Biochemist: The target is a Sphingomonadales protein containing an RNA polymerase sigma-70 region 2 domain, and our sequence may be just one domain of it. What is the site like?

Structural biologist: It is a helical surface mixing hydrophobic patches with charged and polar side chains. Every structure and binding outcome here is a computer prediction, not a measurement.

Biochemist: The target sequence is: MSFDDVIRSHSGLLSRIALAYEADPSQREDLKQEIVLAVWRALPSFRGQSSLKTYVASIAQKRAVTHVSRRVRSPVTEELDEELPTADLQPDEAAIVADRRARLLAAMRELSVAQRETATLMLEGFSFIEIGETLGITANAAMLRCQRAKASLVEHMGAAHGR

The starting binder, a nanobody, is: QVQLVETGGGLVQAGGSLRLSCAASGSISRGYLIGWFRQAPGKEREFVATIMSKSGRKYYADSVKGRFTISRDNGKNMVYLQMHSLKPEDTAIYYCAAFSFASESSDDFTLYWGQGTQVTVSS

Computed backbone of the complex, before any changes:
């Protein structure tokens, strides 16, 4: 499997993982580059014990979690909402879809690391078995984490209704 | 449109040094010169070195760590690879690469390669 083929085949997955963990566009660009590098460096160690998809996702998630850990130690103390274009939102289909996606991403960034790892893979269409392989947990543990992650997402998305 | 041009390759004796340069001609509107890769005859292209666009953090393949140094000239959109203590195993075509992203929230990005520059290390 060539470097180019692996990256080309998984660029969407890697980009969406970065998007779930970093709201700032500038820092997200570096995170994407770090994820791609981590995948490239890990390819010689791939032994086919899992699918390439789960192997790649595991590396990307680990890098993204490390990135968030560094950000949490930052002296910037207030949680800032992701910039949402709701004040000037025009009533068309594209604008409505973009707003909902932004709210979902904001809600995902409020999750605990464990819940966010699970939620990200759920949204990518991973099965419980695949999530378990990616995170190094049982399929049953993955299912339970998925249930909790879904409940937390609903709660964070539902907060917009009461406000 | 992006074109990547590598220079600085050549023939060198084992233990010698070379400095590779990569320049982007045209505009990389949402992309980065990311680093260096190489391909030896009959082998797959492999990672050599990269430098992060914002943090400046550097990463190297284990086979070149301690012998190669990547650097960037931010003002000239240039990336360099300084190679010391060259070995016959370093013989390869060296490519620079860049990512181009369609947007900040896009799932898509494109990987660009230069034409490559030959490095030959003789015993």
């Amino acid at each position: 499997m060539s470097f180019d083929d692996v990256i080309r085949s998984h660029s969407g997955l890697l980009s969406r993982i970065a998007l779930a963990y970093e709201a700032d566009p500038s820092q997200r660009e570096d995170l994407k580059q770090e994820i791609v590098l981590a995948v490239w460096r890990a390819l010689p160690s791939f032994r086919g014990q899992s699918s390439l998809k789960t192997y790649v996702a595991s590396i990307a998630q680990k890098r993204a979690v490390t990135h968030v850990s560094r950000r949490v130690r930052s002296p910037v103390t207030e949680e800032l909402d992701e910039e949402l274009p709701t004040a000037d939102l025009q009533p068309d289909e594209a604008a409505i879809v973009a707003d909902r996606r932004a709210r979902l991403l904001a809600a995902m960034r409020e999750l605990s690391v464990a819940q966010r790892e699970t939620a990200t893979l759920m949204l990518e269409g991973f099965s419980f078995i695949e999530i378990g392989e990616t995170l190094g947990i049982t399929a049953n543990a993955a299912m339970l984490r998925c249930q909790r992650a879904k409940a937390s997402l609903v709660e964070h998305m539902g907060a917009a209704h009461g406000r | 449109q992006v074109q990547l041009v590598e220079t600085g390759g050549g023939l060198v004796q084992a233990g010698g040094s070379l400095r590779l340069s990569c320049a982007a001609s045209g505009s990389i509107s949402r992309g980065y010169l990311i680093g260096w890769f190489r391909q030896a005859p009959g082998k797959e292209r492999e990672f050599v070195a990269t430098i992060m666009s914002k943090s400046g953090r550097k990463y190297y393949a284990d086979s070149v760590k301690g012998r190669f140094t990547i650097s960037r000239d931010n003002g000239k959109n240039m990336v360099y690879l300084q190679m010391h203590s060259l070995k016959p195993e370093d013989t390869a075509i060296y490519y620079c690469a860049a990512f181009s992203f369609a947007s900040e929230s896009s799932d898509d990005f494109t990987l660009y390669w230069g034409q490559g520059t030959q490095v030959t290390v003789s015993s």

Numbering runs sequentially along each chain, and swaps are always in the binder. Each round is compared with the parent sequence, the best design so far. Does Met52→His with Ser53→Gln increase binding, decrease it or leave it unchanged?

Structural biologist: Predicted binding decreases sharply. In the parent's CDR2, Met52 packs against target Asp30, Gln33 and Glu34, while the Ser53 backbone hydrogen-bonds to Asp30 and Gln33. The variant finds no reliable docking position, so neither swap can be singled out.

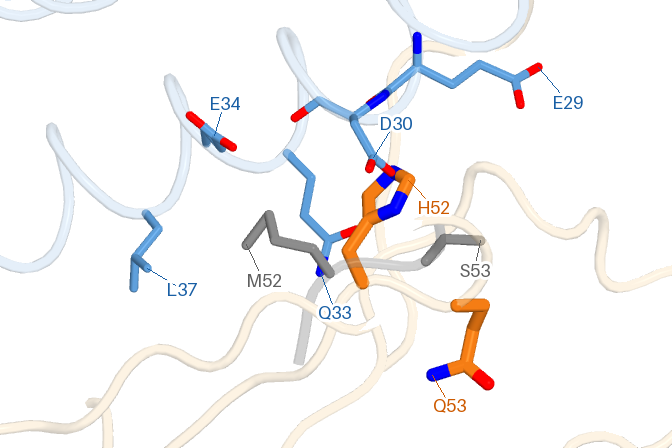
Met52→His and Ser53→Gln overlaid on the parent's pose near target Asp30, Gln33 and Glu34, with old side chains gray, new ones orange and target residues blue. Each close-up shows one of several predicted models, with close polar atoms joined by dashes; a bond that most other predictions lack is treated as absent in the text.

Biochemist: True or false: Met52→Leu alone changes binding very little.

Structural biologist: False; predicted binding improves, and this becomes the parent. Leucine keeps the packing on target Asp30 and Glu34 but leaves Gln33. The pose shifts, and binder Leu33 and the Ser53 side chain engage Gln33 instead. The shorter, branched residue may let the loop settle better.

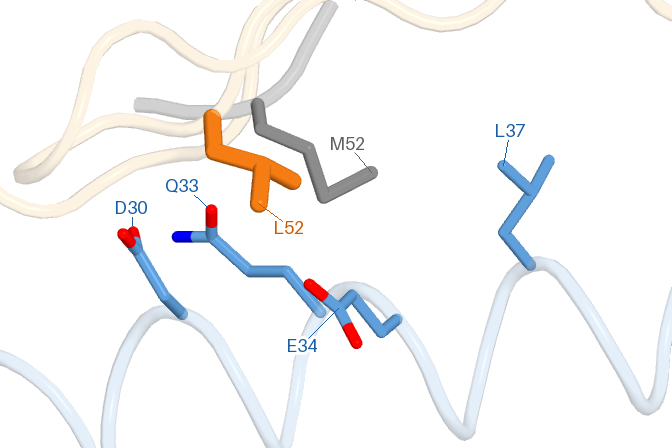
Met52→Leu beside target Asp30, Gln33 and Glu34.

Biochemist: Does Tyr32→Arg leave binding intact?

Structural biologist: Yes, essentially untouched in the prediction. This CDR1 tyrosine only grazes target Glu29 and Gln33, and arginine grazes just Gln33, so little seems at stake. The parent stays.

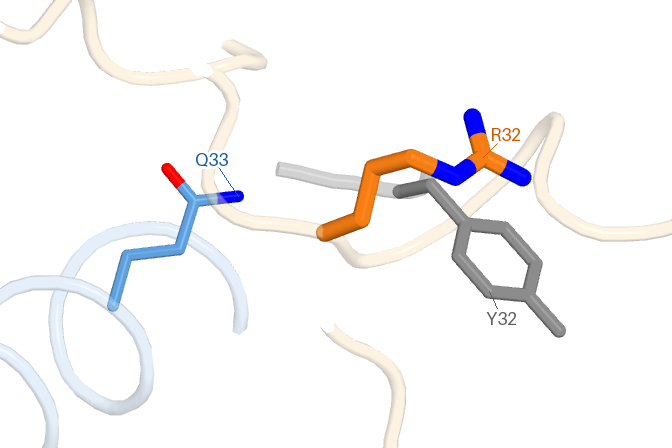
Tyr32→Arg near target Gln33.

Biochemist: Is Leu52→Arg with Phe109→Trp harmful or helpful?

Structural biologist: Predicted to be very harmful. Arg52 forms salt bridges with target Asp30 and Glu34. In CDR3, Phe109 packs on target Ile7 and bonds to Arg8 through its backbone; tryptophan loses that bond but reaches Leu14, Ser15 and Lys32, among others. The pose shifts, and binder Lys54 loses its salt bridge to target Glu29. The added bulk may displace the binder, though either swap could be responsible.

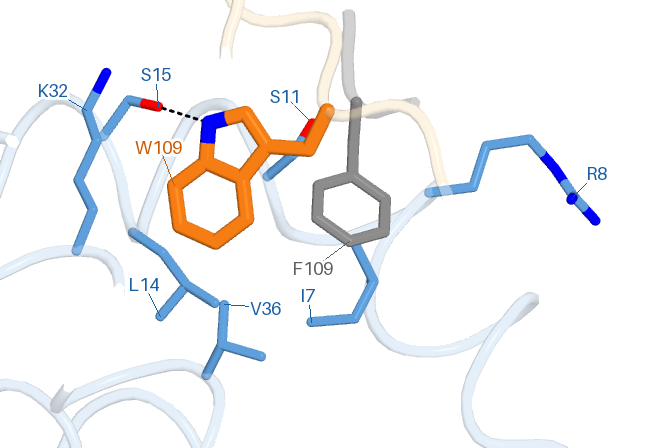
Phe109→Trp among target Ile7, Ser11, Leu14, Ser15, Lys32 and Val36.

Biochemist: Frankly, is Leu33→Met with Ser106→Gly bad news?

Structural biologist: No, good news: predicted binding rises, and both carry forward. Binder Met33 packs on target Gln33, as leucine does. Ser106 has no lasting contact, whereas Gly106 makes a backbone hydrogen bond to target Ser11, replacing one from binder Asp107. Nearby, binder Ser103 and Glu104 gain backbone bonds to target Lys32 and Ser15. Glycine's flexibility may help CDR3 lie against the helices, but the swaps aren't separated.

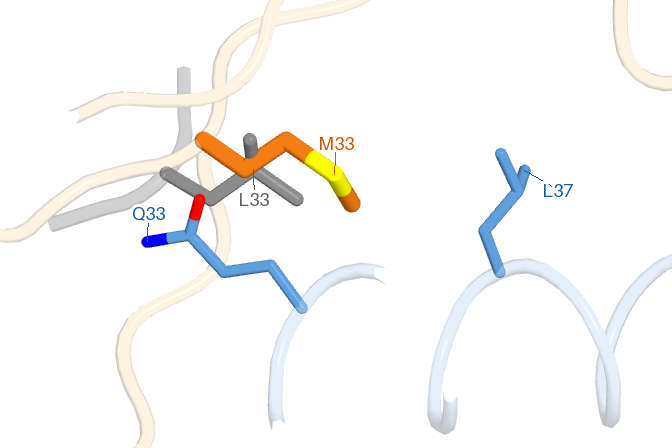
Leu33→Met beside target Gln33 and Leu37.

Biochemist: How would you classify Ser105→Asn: binding up, down or unchanged?

Structural biologist: Unchanged, by prediction. Both small polar residues merely brush target Ser11, Gly12 and Ser15 from CDR3, so the parent stands.

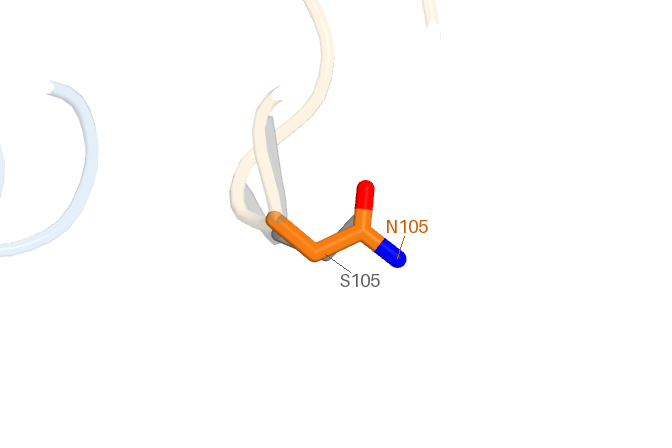
Ser105→Asn, with no target residue close enough to draw.

Biochemist: True or false: Lys54→Tyr with Ser100→Arg makes little difference.

Structural biologist: True, as modelled, and neither is kept. Tyr54 gives up lysine's salt bridge to target Glu29 but packs on Ser26, Gln27 and Asp30, keeping the backbone bond to Asp30. Ring packing may offset the lost charge pair. Position 100 makes no stable contact either way.

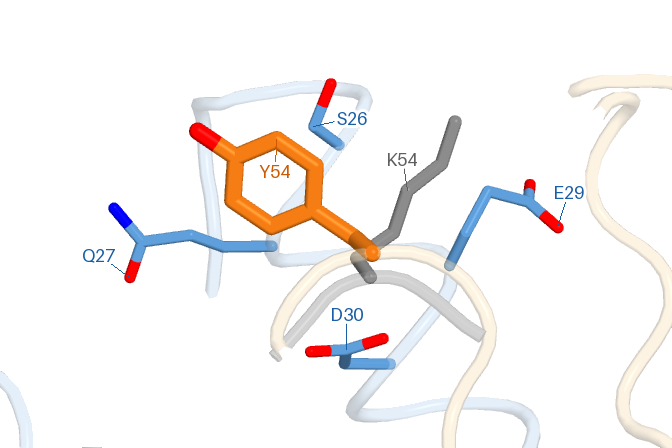
Lys54→Tyr near target Ser26, Gln27, Glu29 and Asp30.

Biochemist: Does binding survive Ser53→Gly, Lys54→Tyr and Phe99→Met together?

Structural biologist: Yes, predicted binding holds level, so the parent remains. Gly53 keeps the backbone bond to target Gln33 but has no hydroxyl for the second bond. Tyr54 lies on target Ser26 and Glu29. In CDR3, Met99 retains phenylalanine's contact with target Val36 and adds Gln33. Gains and losses may cancel.

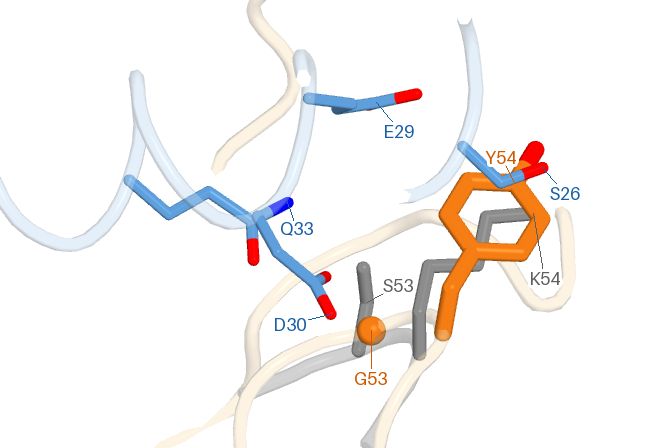
Lys54→Tyr and Ser53→Gly near target Ser26, Glu29, Asp30 and Gln33.

Biochemist: Does Gly31→Lys help or harm the complex?

Structural biologist: Neither; it is predicted to be roughly neutral and isn't kept. This CDR1 glycine skims target Glu29 and Gln33. Lysine skims only Gln33 and forms no salt bridge with Glu29.

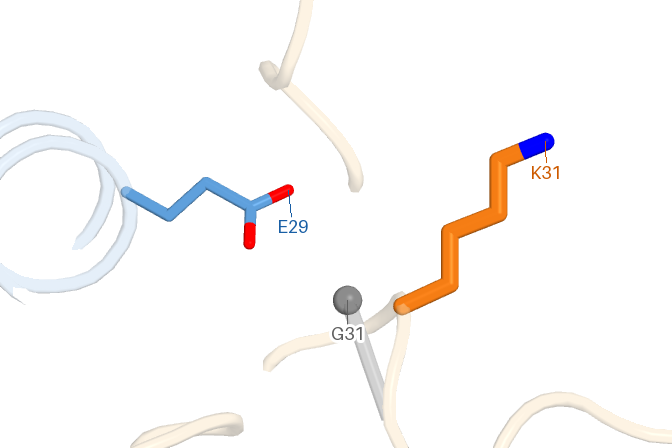
Gly31→Lys near target Glu29.

Biochemist: Is Phe109→Leu bad news for binding?

Structural biologist: No, the prediction is neutral, and the parent stays. Leucine preserves the packing on target Ile7 and Arg8 and the backbone bond to Arg8, trading Val36 for Ser11. An aromatic ring seems unnecessary here.

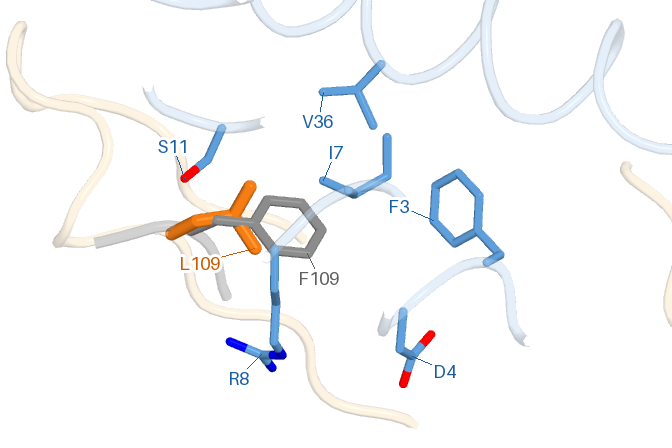
Phe109→Leu beside target Ile7, Arg8, Ser11 and Val36.

Biochemist: With Ser53→Gly and Thr110→Glu, does binding rise, fall or hold?

Structural biologist: It is expected to hold, and neither is adopted. Gly53 again retains only the backbone bond to target Gln33. Thr110 in CDR3 has no persistent contact, and glutamate only just reaches target Arg8, without a salt bridge.

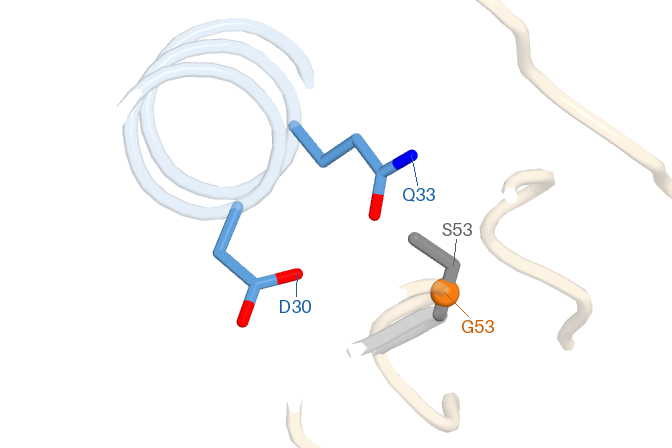
Ser53→Gly beside target Asp30 and Gln33.

Biochemist: True or false: Gly31→Ser, Lys54→Tyr and Phe99→Met together hardly alter binding.

Structural biologist: False; predicted binding improves, and all three enter the parent. Ser31 turns a glancing contact into a backbone hydrogen bond with target Gln33. Tyr54 covers target Ser26, Glu29 and Asp30, and Met99 spans Gln33 and Val36. Binder Ser53 also gains a backbone bond to Asp30. Tyr54 and Met99 come out neutral alongside Gly53 in round eight, so the gain probably depends on having Ser31, Ser53 or both.

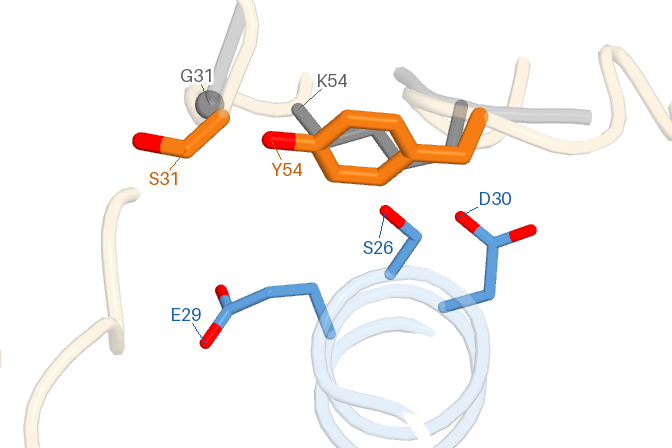
Lys54→Tyr and Gly31→Ser near target Ser26, Glu29 and Asp30.

Biochemist: Is binding preserved with Ser103→Gly?

Structural biologist: Yes, virtually unchanged in the model, so the parent stands. This CDR3 position keeps its backbone bond to target Lys32 and loses the one to Ser15, which appears dispensable.

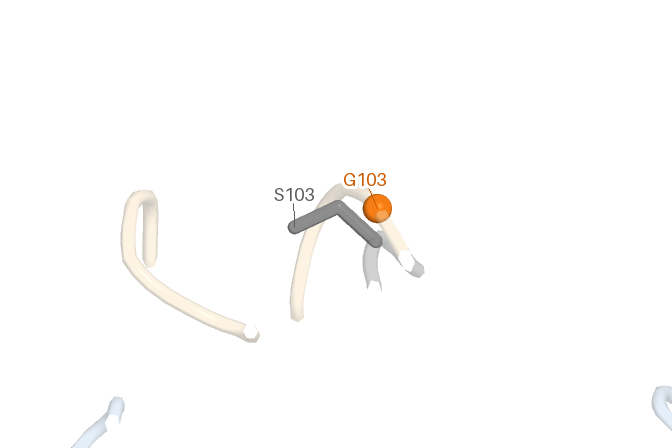
Ser103→Gly, with no target residue near enough to show.

Biochemist: Are Ser53→Gly, Asp108→Glu and Leu111→Val together helpful or harmful?

Structural biologist: Harmful, according to the prediction. Gly53 loses the side-chain bond to target Gln33 and the backbone bond to Asp30. In CDR3, Glu108 grazes target Ser11 where aspartate has no firm contact, and the shorter Val111 no longer packs on target Phe3. Binder Met99 and Glu104 also slip off target Val36 and Leu19. With losses in both loops, the cause is ambiguous from this round alone.

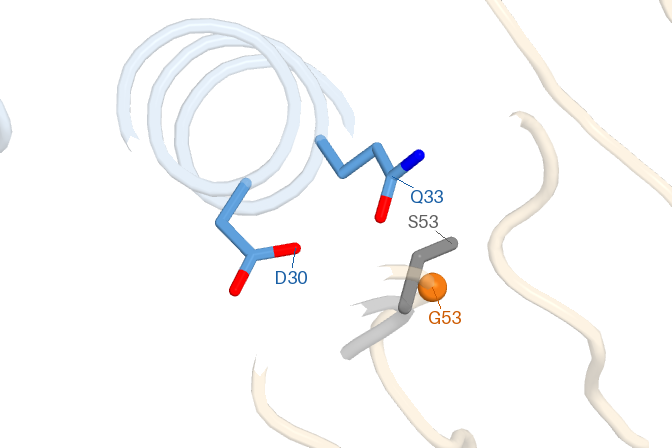
Ser53→Gly near target Asp30 and Gln33.

Biochemist: Does Ser53→Tyr with Glu104→Asp spell trouble?

Structural biologist: No, predicted binding is about level, and neither is kept. Tyr53 loses serine's side-chain bond but keeps both backbone bonds, to target Asp30 and Gln33. Glu104 contacts target Ser15 and Leu19 and pairs with Arg101. The shorter aspartate pairs with target Arg28 and Lys32 instead, though near the like-charged Glu82. One set of salt bridges seems to replace another.

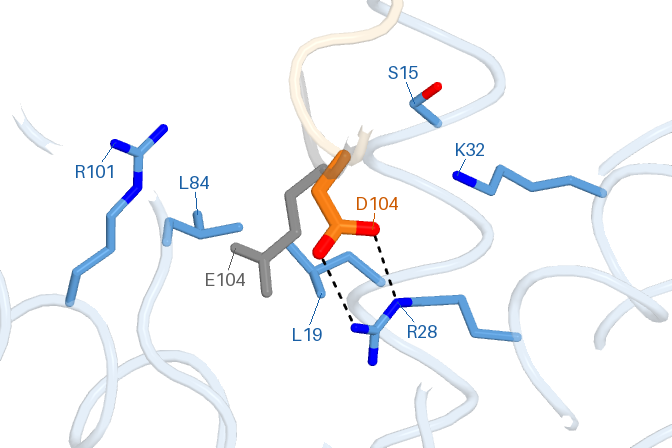
Glu104→Asp among target Ser15, Leu19, Arg28, Lys32 and Arg101.

Biochemist: Classify Tyr32→Ser, Leu52→Ala and Leu111→Ile together: is binding increased, decreased or unchanged?

Structural biologist: Decreased, in the prediction. Position 32 still only brushes target Gln33, and Ile111 keeps target Phe3 while adding Asp4. Ala52 touches target Asp30 but no longer reaches Glu34, and binder Met99 and Glu104 lose contacts too. The smaller side chain at 52 is a plausible cause, though it isn't isolated.

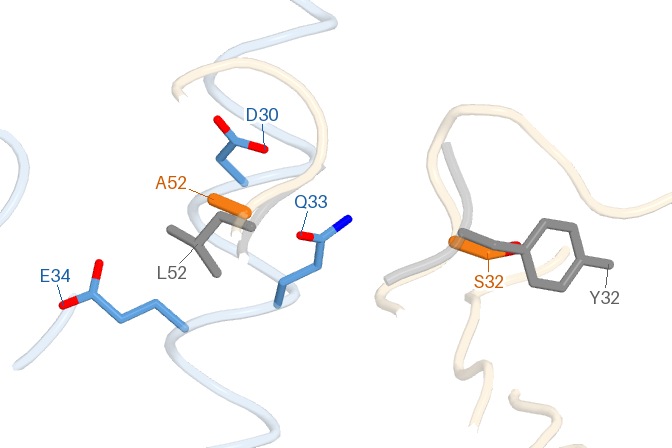
Leu52→Ala and Tyr32→Ser near target Asp30, Gln33 and Glu34.

Biochemist: True or false: Asp108→Glu with Leu111→Val changes binding very little.

Structural biologist: True, as computed, so the parent stays. Glu108 grazes target Ser11, and Val111 trades target Phe3 for Asp4. Binder Met99 and Glu104 again lose contacts, while Asp107 gains a backbone bond to target Ser11 and a salt bridge to Arg16. This is round fourteen without Ser53→Gly, which implicates glycine in that decline. It is tolerated in earlier parents, perhaps because they have no bond from Ser53 to target Asp30 to lose.

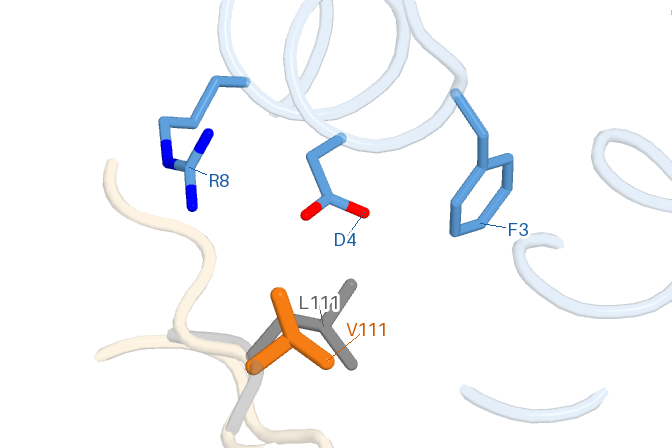
Leu111→Val near target Phe3, Asp4 and Arg8.

Biochemist: Does Ala102→Thr leave binding intact?

Structural biologist: Yes, predicted binding hardly moves, and it isn't adopted. Threonine keeps this CDR3 position's backbone bond to target Lys32 and adds packing on Glu29, with no evident benefit.

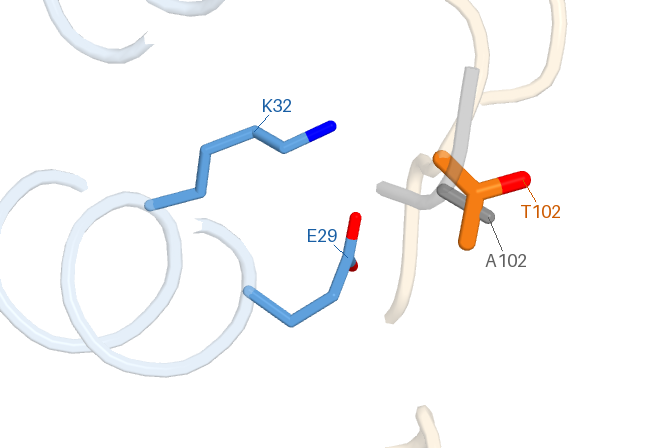
Ala102→Thr beside target Glu29 and Lys32.

Biochemist: Which design is best overall?

Structural biologist: The one from round twelve, carrying Gly31→Ser, Leu33→Met, Met52→Leu, Lys54→Tyr, Phe99→Met and Ser106→Gly. It is predicted to bind far better than the start, with a confidently modelled interface.

Its sequence is: QVQLVETGGGLVQAGGSLRLSCAASGSISRSYMIGWFRQAPGKEREFVATILSYSGRKYYADSVKGRFTISRDNGKNMVYLQMHSLKPEDTAIYYCAAMSFASESGDDFTLYWGQGTQVTVSS

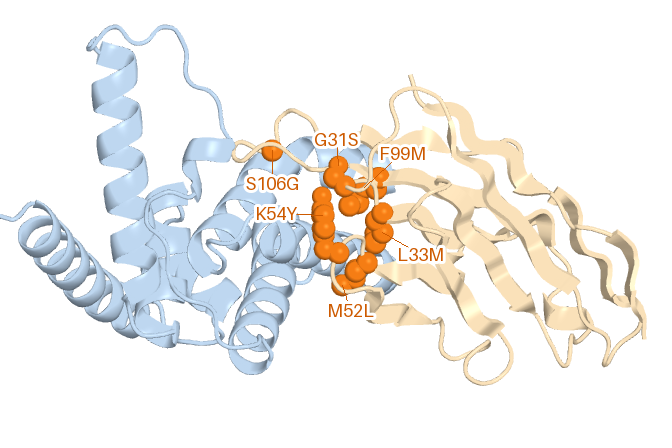
The final complex, with the target pale blue, the binder pale orange and side chains that differ from the start as orange spheres.

Biochemist: So what does this target want from a binder?

Structural biologist: Around target Asp30, Gln33 and Glu34, the predictions favor close packing and hydrogen bonds. That means leucine at binder position 52, the only improvement traced to a single swap, and serine at 53, bonding through backbone and hydroxyl. Ser31, Met33, Tyr54 and Met99 surround this patch, though each is favored only as part of a combination.

In CDR3, they favor backbone bonds to target Ser11, Ser15 and Lys32, with glycine at 106 in the improved loop. An acidic residue suits 104, and phenylalanine or leucine suits 109, against target Ile7 and Arg8. Binder Phe101 packs on target Leu14 and Val36, while framework Phe37, Phe47 and Trp113 cover target Trp40 and Leu37; those binder positions are never varied.

The predictions argue against histidine, arginine or alanine at 52, glutamine at 53 and tryptophan at 109, although each appears only alongside other swaps. Glycine at 53 looks risky once that position bonds to target Asp30. Adding charge at marginal positions such as 31, 32 and 110 brings no predicted gain, and extra contacts alone don't ensure a better fit.